Substitutions in a minibinder against bacterial MsrA

The starting design is a 69-residue minibinder that sits against bacterial peptide methionine sulfoxide reductase, MsrA, using two helices and the loop between them.

Target sequence: MTKENSSQTIYFAAGCFWGVEEYFRRVHGVIESSSGYMGGHTENPNYIAVVDGETGHAETVRVVYDSNKVEFKELLARFFSIHDPTSLNRQGNDIGTQYRSAVFYTKEGQKKEIYAMIEHLTKIQKYYDPILTEVLEAKVFYPAEEYHQRYIERRPFAYCHVNLKDAIEPVDERFFA

Starting binder: GKPYAEMTPAERRRHDRRELNASKLMTFLQYQPLILEGLRSGDPFLRLTPAEVRQFRAAFGRARAALAQ

Here is the predicted structure of the unmutated complex.
């Protein structure tokens, strides 16, 4: 039972997935960054249903990374650095359960590191309010419609809530214990 | 308008619902140009099926109706 080469997967929900997808696509060591829906109770959702708000799904980015090139701790720190994990069911002016903060882990080791970082960020008072990020086991990831994939790459002047230039910069050391 | 902190629970629920539906409506309005681009260009990635058009119209209508309350 040899794991495939160092490839691992994590799912991040941090608001509108257009900017989140592009951010992680630019991070060194990330093999794939793609947009979809996760964490809800309906099957085979589409964008219209998710925006309408009856699905429970979050806009989510699937990140496949080479663990020899980037550590999970770095990806997790980047996740927290690009959004407000203390806002309930919104990210800035994007309001709805689809814009909530969540991490869907694929391995027990990831789960442990997520809670450790949440505990650390709370202890150092990085945020004024409690972190509300959901931490859930990854289940089914529903890929979003093709026109959502690599949206910023194809439309570089589109609105983006994420500072994309930060993807190639070192993460603030304070995220790490 | 009244500051949020001075609202009753009922007033806050109405306020929050209006804000949510305004956000939905704005999102749907931003989506319409992509649909029109798909029709003009013939790009299959942008084209909605008849069922999806009906779904869009219904969801858009619900957001508008909720905001009018």

The binder's first helix runs from the target loop around I95, past target V51 and I48, to target Y147, which the binder's loop also touches. The second helix meets target N46, I48 and D52. All structures and effects here are computer predictions, unconfirmed by experiment. Each trial alters the best design so far, called the incumbent, and every substitution is in the binder.

1. Problem: Does Q55->L undermine what the incumbent already does well? Solution: Yes, severely, according to the prediction. Q55, on the second helix, hydrogen-bonds to target N46 and rests against target I48. With leucine, the binder has no reliable placement. Leucine could offer a greasy contact but no side-chain hydrogen bond, so the polar link probably matters. Q55 stays.

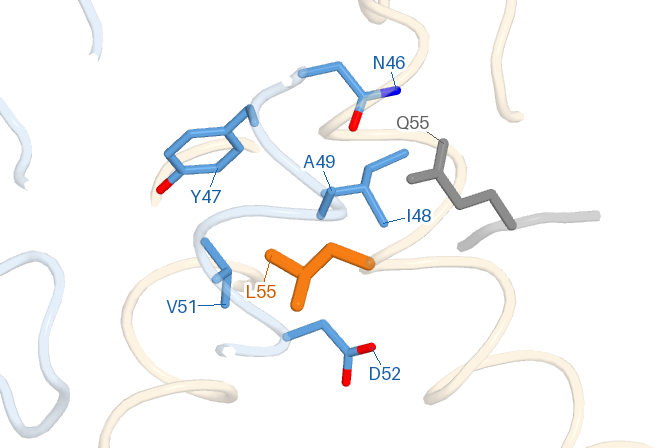
Q55->L laid onto the incumbent's pose near target N46 and I48, with the old side chain gray, the new one orange and target residues blue. Dashes in these pictures mark polar contacts in a single prediction; only those that persist from model to model count as bonds in the text.

2. Problem: Is binding lost with S23->T? Solution: Yes, predicted binding declines. S23, on the first helix, hydrogen-bonds to the backbone of target N93 and I95. Threonine still touches I95 but makes neither bond. Its extra methyl group may keep the hydroxyl from lining up with the target loop. Serine remains.

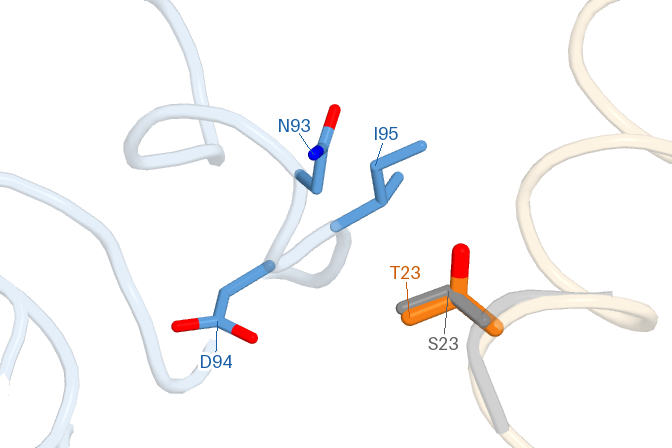
S23->T beside target N93, D94 and I95.

3. Problem: Would S23->Y with Y31->L make this binder worse or better? Solution: Worse, as modelled. Y23 gives up serine's backbone bonds, instead bonding to target D94 and Y99 and lying against them and I95. Further along the helix, Y31 touches target Y47, I48 and Y147 and hydrogen-bonds to the last, whereas L31 reaches only Y47. Either change could be responsible, though the loss at position 23 echoes trial 2. The pair is dropped.

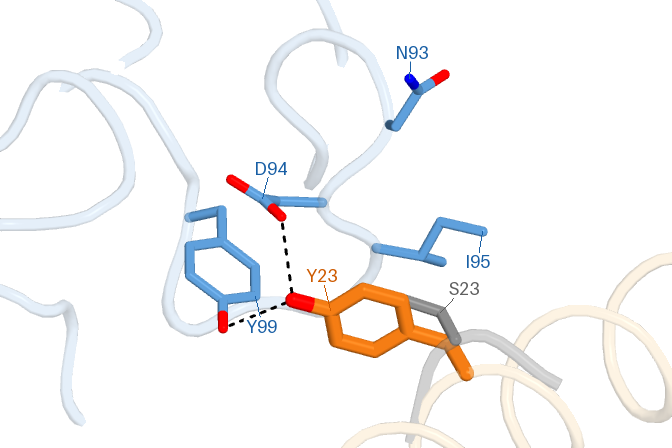
S23->Y with target N93, D94, I95 and Y99.

4. Problem: How does R62->V affect binding? Solution: Very unfavourably: predicted binding suffers badly. R62, on the second helix, forms a salt bridge with target D52. Valine is short and uncharged, and no dependable pose emerges. The charge pair likely helps anchor this helix, and R62 is retained.

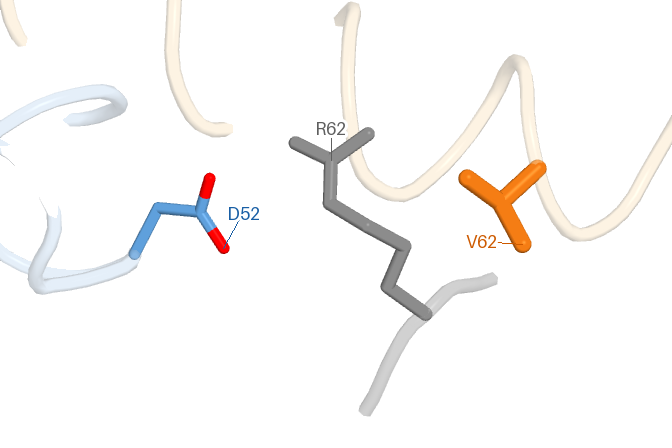
R62->V laid onto the incumbent's pose beside target D52.

5. Problem: Should L46->F go into an affinity-maturation round? Solution: It is optional; predicted binding seems unaffected. Leucine and phenylalanine both lean on target Y147 from the binder's loop. Either hydrophobic side chain apparently serves here, and the incumbent keeps L46.

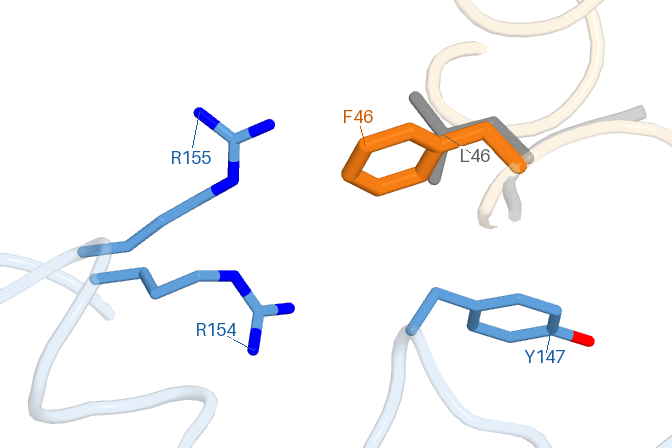
L46->F near target Y147, R154 and R155.

6. Problem: Does Y31->L with F45->R undermine the incumbent's strengths? Solution: No, the pair is predicted to build on them. L31 keeps target Y47 but gives up I48 and Y147, hydrogen bond included. In the loop, R45 retains phenylalanine's contact with target E146 and loses the one with Y147. Meanwhile binder E37 gains a salt bridge with target R154, and binder L46 reaches E146. These new contacts may outweigh the losses, but neither substitution can be credited alone. Both enter the new incumbent.

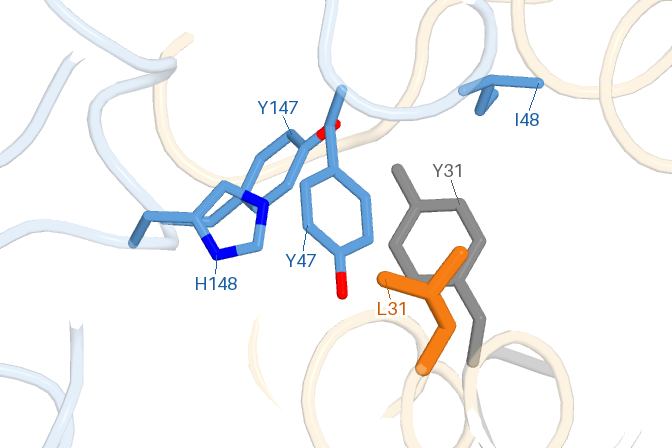
Y31->L among target Y47, I48, Y147 and H148.

7. Problem: Is binding lost with E19->D? Solution: No, it is preserved in the prediction. E19, on the first helix, pairs with target R90 and touches target I95. The shorter aspartate keeps only the I95 contact, which suggests that this salt bridge contributes little. With nothing gained, E19 stays.

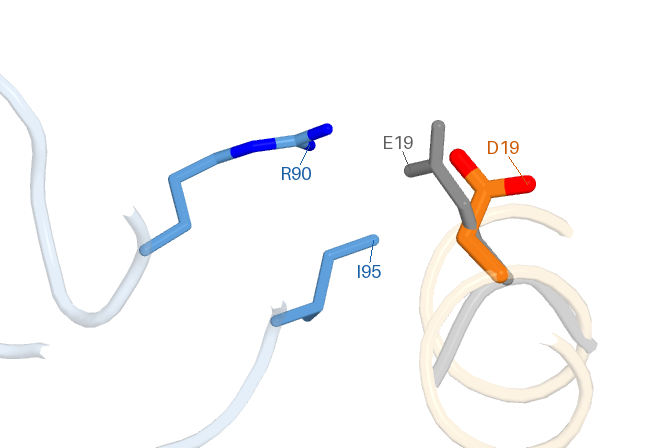
E19->D next to target R90 and I95.

8. Problem: Would L48->F make the binder worse or better? Solution: Better, by prediction. Both residues press on target Y147 from the loop, and the broader ring may fit that tyrosine more fully. Binder L31 now reaches Y147 too, and binder R45 forms a backbone-to-backbone hydrogen bond with it, while coming near the like-charged target R154. Binder L34 leaves target Y147 and Y151, and binder E37 no longer nestles against R154. F48 joins the incumbent.

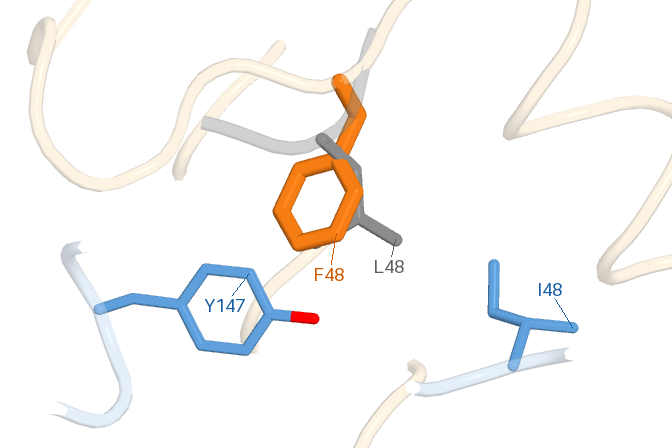
L48->F with target I48 and Y147.

9. Problem: What effect does E52->R with Q55->F have on binding? Solution: A strongly unfavourable one is predicted. On the second helix, E52 only grazes target N46 and I48, while Q55 supplies the hydrogen bond to N46. The variant finds no trustworthy pose. Losing that bond would fit trial 1, although the charge reversal may also contribute. Neither change is kept.

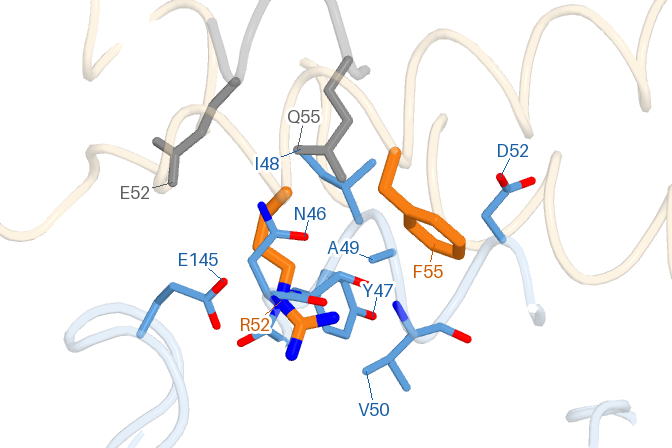
E52->R and Q55->F laid onto the incumbent's pose near target N46, I48 and D52.

10. Problem: Should K24->R with E52->I go forward for affinity maturation? Solution: No; the pair seems to weaken predicted binding. K24, on the first helix, touches target D52 and hydrogen-bonds to its backbone. Arginine keeps that bond, adds one to the backbone of target V51 and shifts its packing there. Binder I52 merely brushes target I48. Binder L31 and L34 pick up target I48 and Y151, respectively, so the contacts do not explain the decline. The incumbent stands.

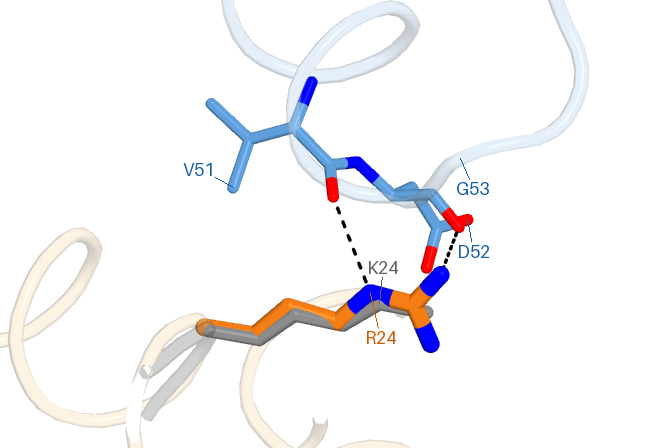
K24->R beside target V51, D52 and G53.

11. Problem: Does L20->I with T27->V undermine what the incumbent does well? Solution: No, the variant keeps pace in the prediction. On the first helix, I20 has only a glancing contact with target I95, where leucine sits firmly. V27 covers target Y47 and V51 just as threonine does. The two are similar in shape, so the hydroxyl appears dispensable. The incumbent is unchanged.

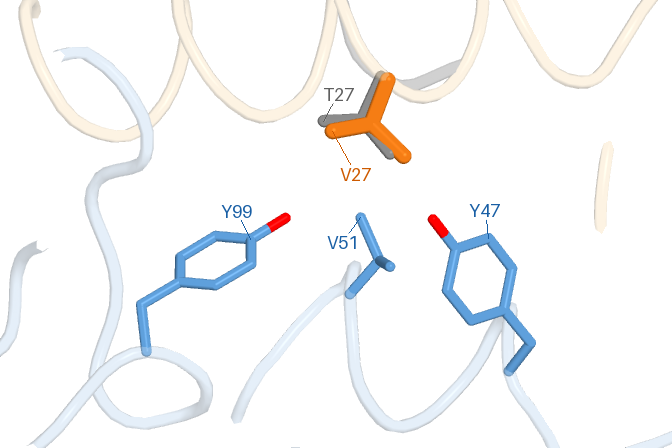
T27->V among target Y47, V51 and Y99.

12. Problem: Is binding lost with L31->F? Solution: No, modelled binding holds level. Phenylalanine keeps leucine's contacts with target Y47 and Y147 and adds target I48, while binder T27 loses Y47. The pocket seems to accommodate a ring without rewarding it, and L31 remains.

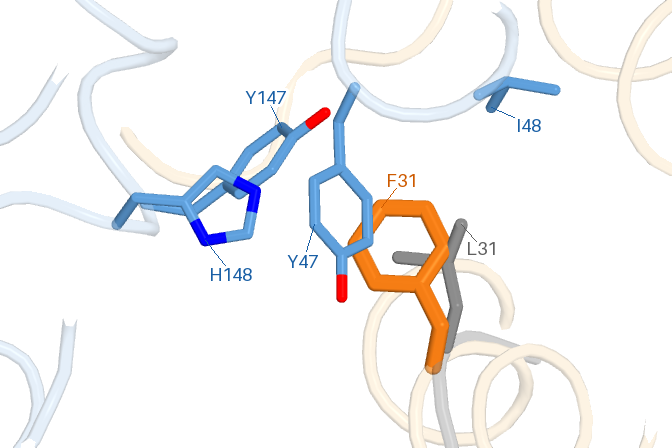
L31->F with target Y47, I48, Y147 and H148.

13. Problem: Would F28->H with E37->R make the binder worse or better? Solution: Far worse, the prediction says. Both lie on the first helix, where F28 covers target V51 and E37 now pairs with target R155. The variant has no convincing placement. Histidine is a more polar partner for valine, and arginine would face a positive charge, so either could be at fault. Both are discarded.

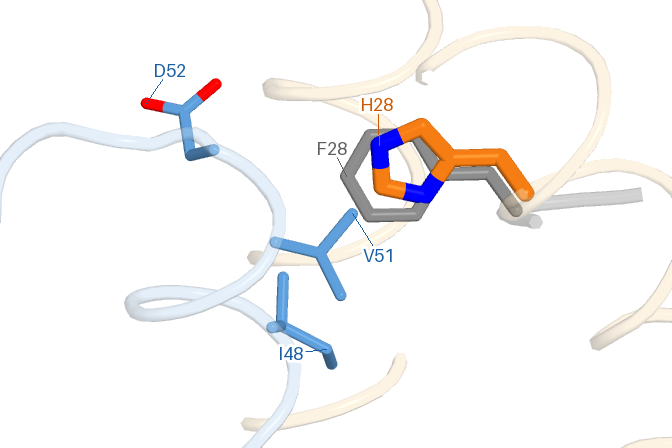
F28->H near target I48, V51 and D52.

14. Problem: How does F48->H affect binding? Solution: Unfavourably: computed binding suffers. Phenylalanine rests on target Y147, but histidine holds no lasting contact with the target. Binder L34 regains target Y151, and binder E52 comes near the like-charged target E145. Since leucine also reaches Y147, this position probably needs hydrophobic bulk more than just a ring. F48 stays.

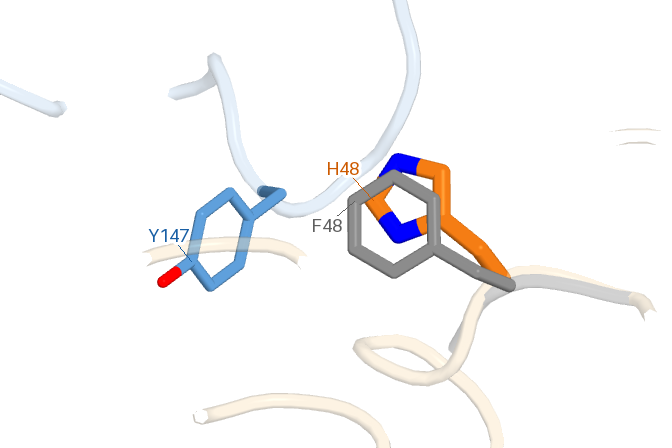
F48->H beside target Y147.

15. Problem: Should L31->V go into an affinity-maturation round? Solution: No; it is expected to impair binding. Valine touches target Y47 but not Y147. Binder T27 also loses Y47, and binder R45 loses its backbone bond to Y147. Several contacts seen in trial 6 return, including binder E37 with target R154, without making up the difference. Valine may be too short for this pocket, or its branched shape may suit the helix poorly. Leucine is kept.

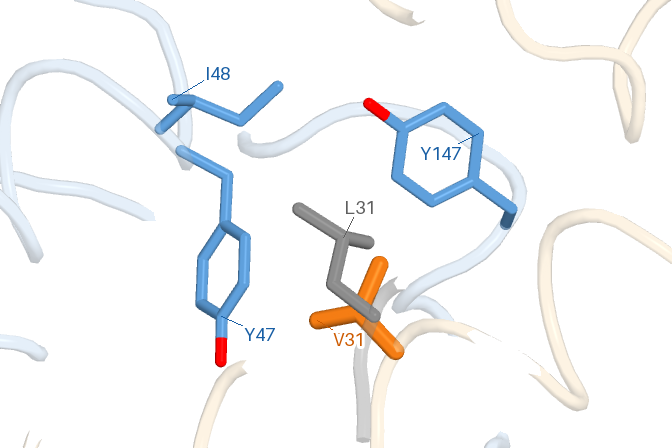
L31->V among target Y47, I48 and Y147.

16. Problem: Does L46->F with R62->N undermine the incumbent's strengths? Solution: Yes, predicted binding falls sharply. F46 keeps target Y147 and adds E146, but N62 makes no stable contact in place of the salt bridge to target D52. Binder A59 also leaves D52, and the backbone bond from binder R45 to Y147 disappears. On the starting design, L46->F alone is neutral and R62->V very damaging, so losing the arginine is the likelier cause. The pair is set aside.

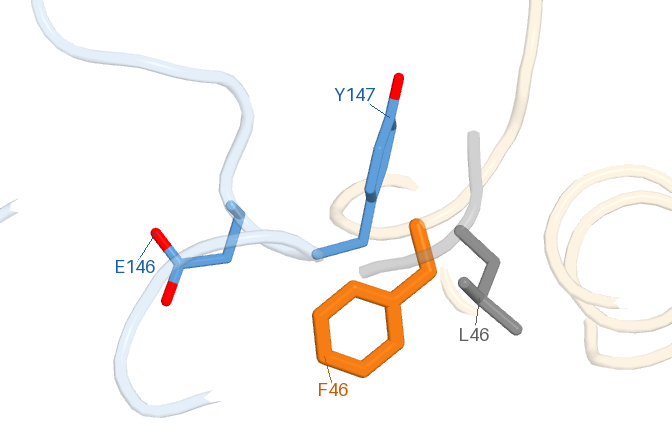
L46->F next to target E146 and Y147.

17. Problem: Is binding lost with R45->F? Solution: No, it is predicted to stay about the same. Phenylalanine keeps the contact with target E146 and the backbone bond to target Y147, and it lies against target R154, where arginine brings a like charge. Binder E52 moves near the like-charged target E145. Arginine thus appears unnecessary here, hinting that Y31->L matters more in trial 6, though that substitution is never tested alone. R45 remains.

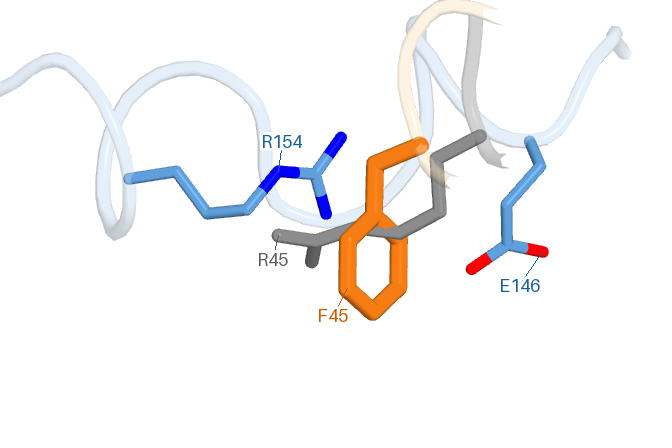
R45->F between target E146 and R154.

The best design overall is the incumbent from trial 8, carrying Y31->L, F45->R and L48->F. It is predicted to bind far better than the starting design, with a confidently modelled interface.

Final binder: GKPYAEMTPAERRRHDRRELNASKLMTFLQLQPLILEGLRSGDPRLRFTPAEVRQFRAAFGRARAALAQ

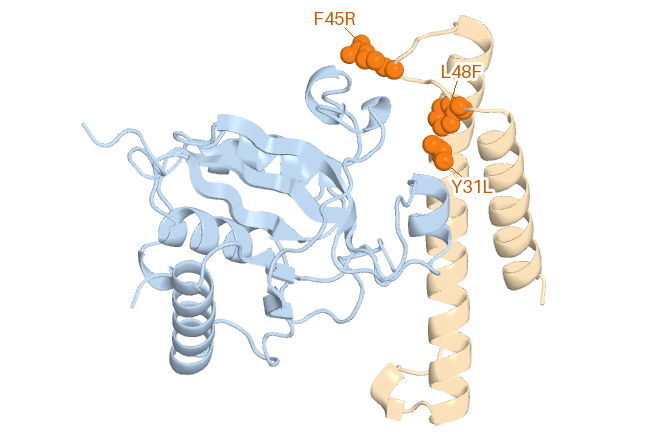
The final complex, with the target pale blue, the binder pale orange and side chains that differ from the start as orange spheres.

For this target, the predictions favour a hydrophobic cluster around its Y47 and Y147. On the binder, that means phenylalanine at 48 and leucine or phenylalanine at 31 and 46, with either arginine or phenylalanine at 45. They also favour specific polar anchors: binder S23 against the backbone of target N93 and I95, binder Q55 against target N46, and binder R62 against target D52. Binder F28 on target V51 and binder E37 opposite target R155 are worth keeping, as are binder K24 and E52, although these are tested only in pairs. Conservative changes at binder positions 19, 20 and 27 appear tolerated.

The predictions argue against enlarging the side chain at binder position 23, shrinking 31 to valine, placing histidine at 48, making 55 hydrophobic or putting a short, uncharged residue at 62. Extra contacts alone do not reliably improve predicted binding, so the anchors are best preserved while the hydrophobic fit is refined.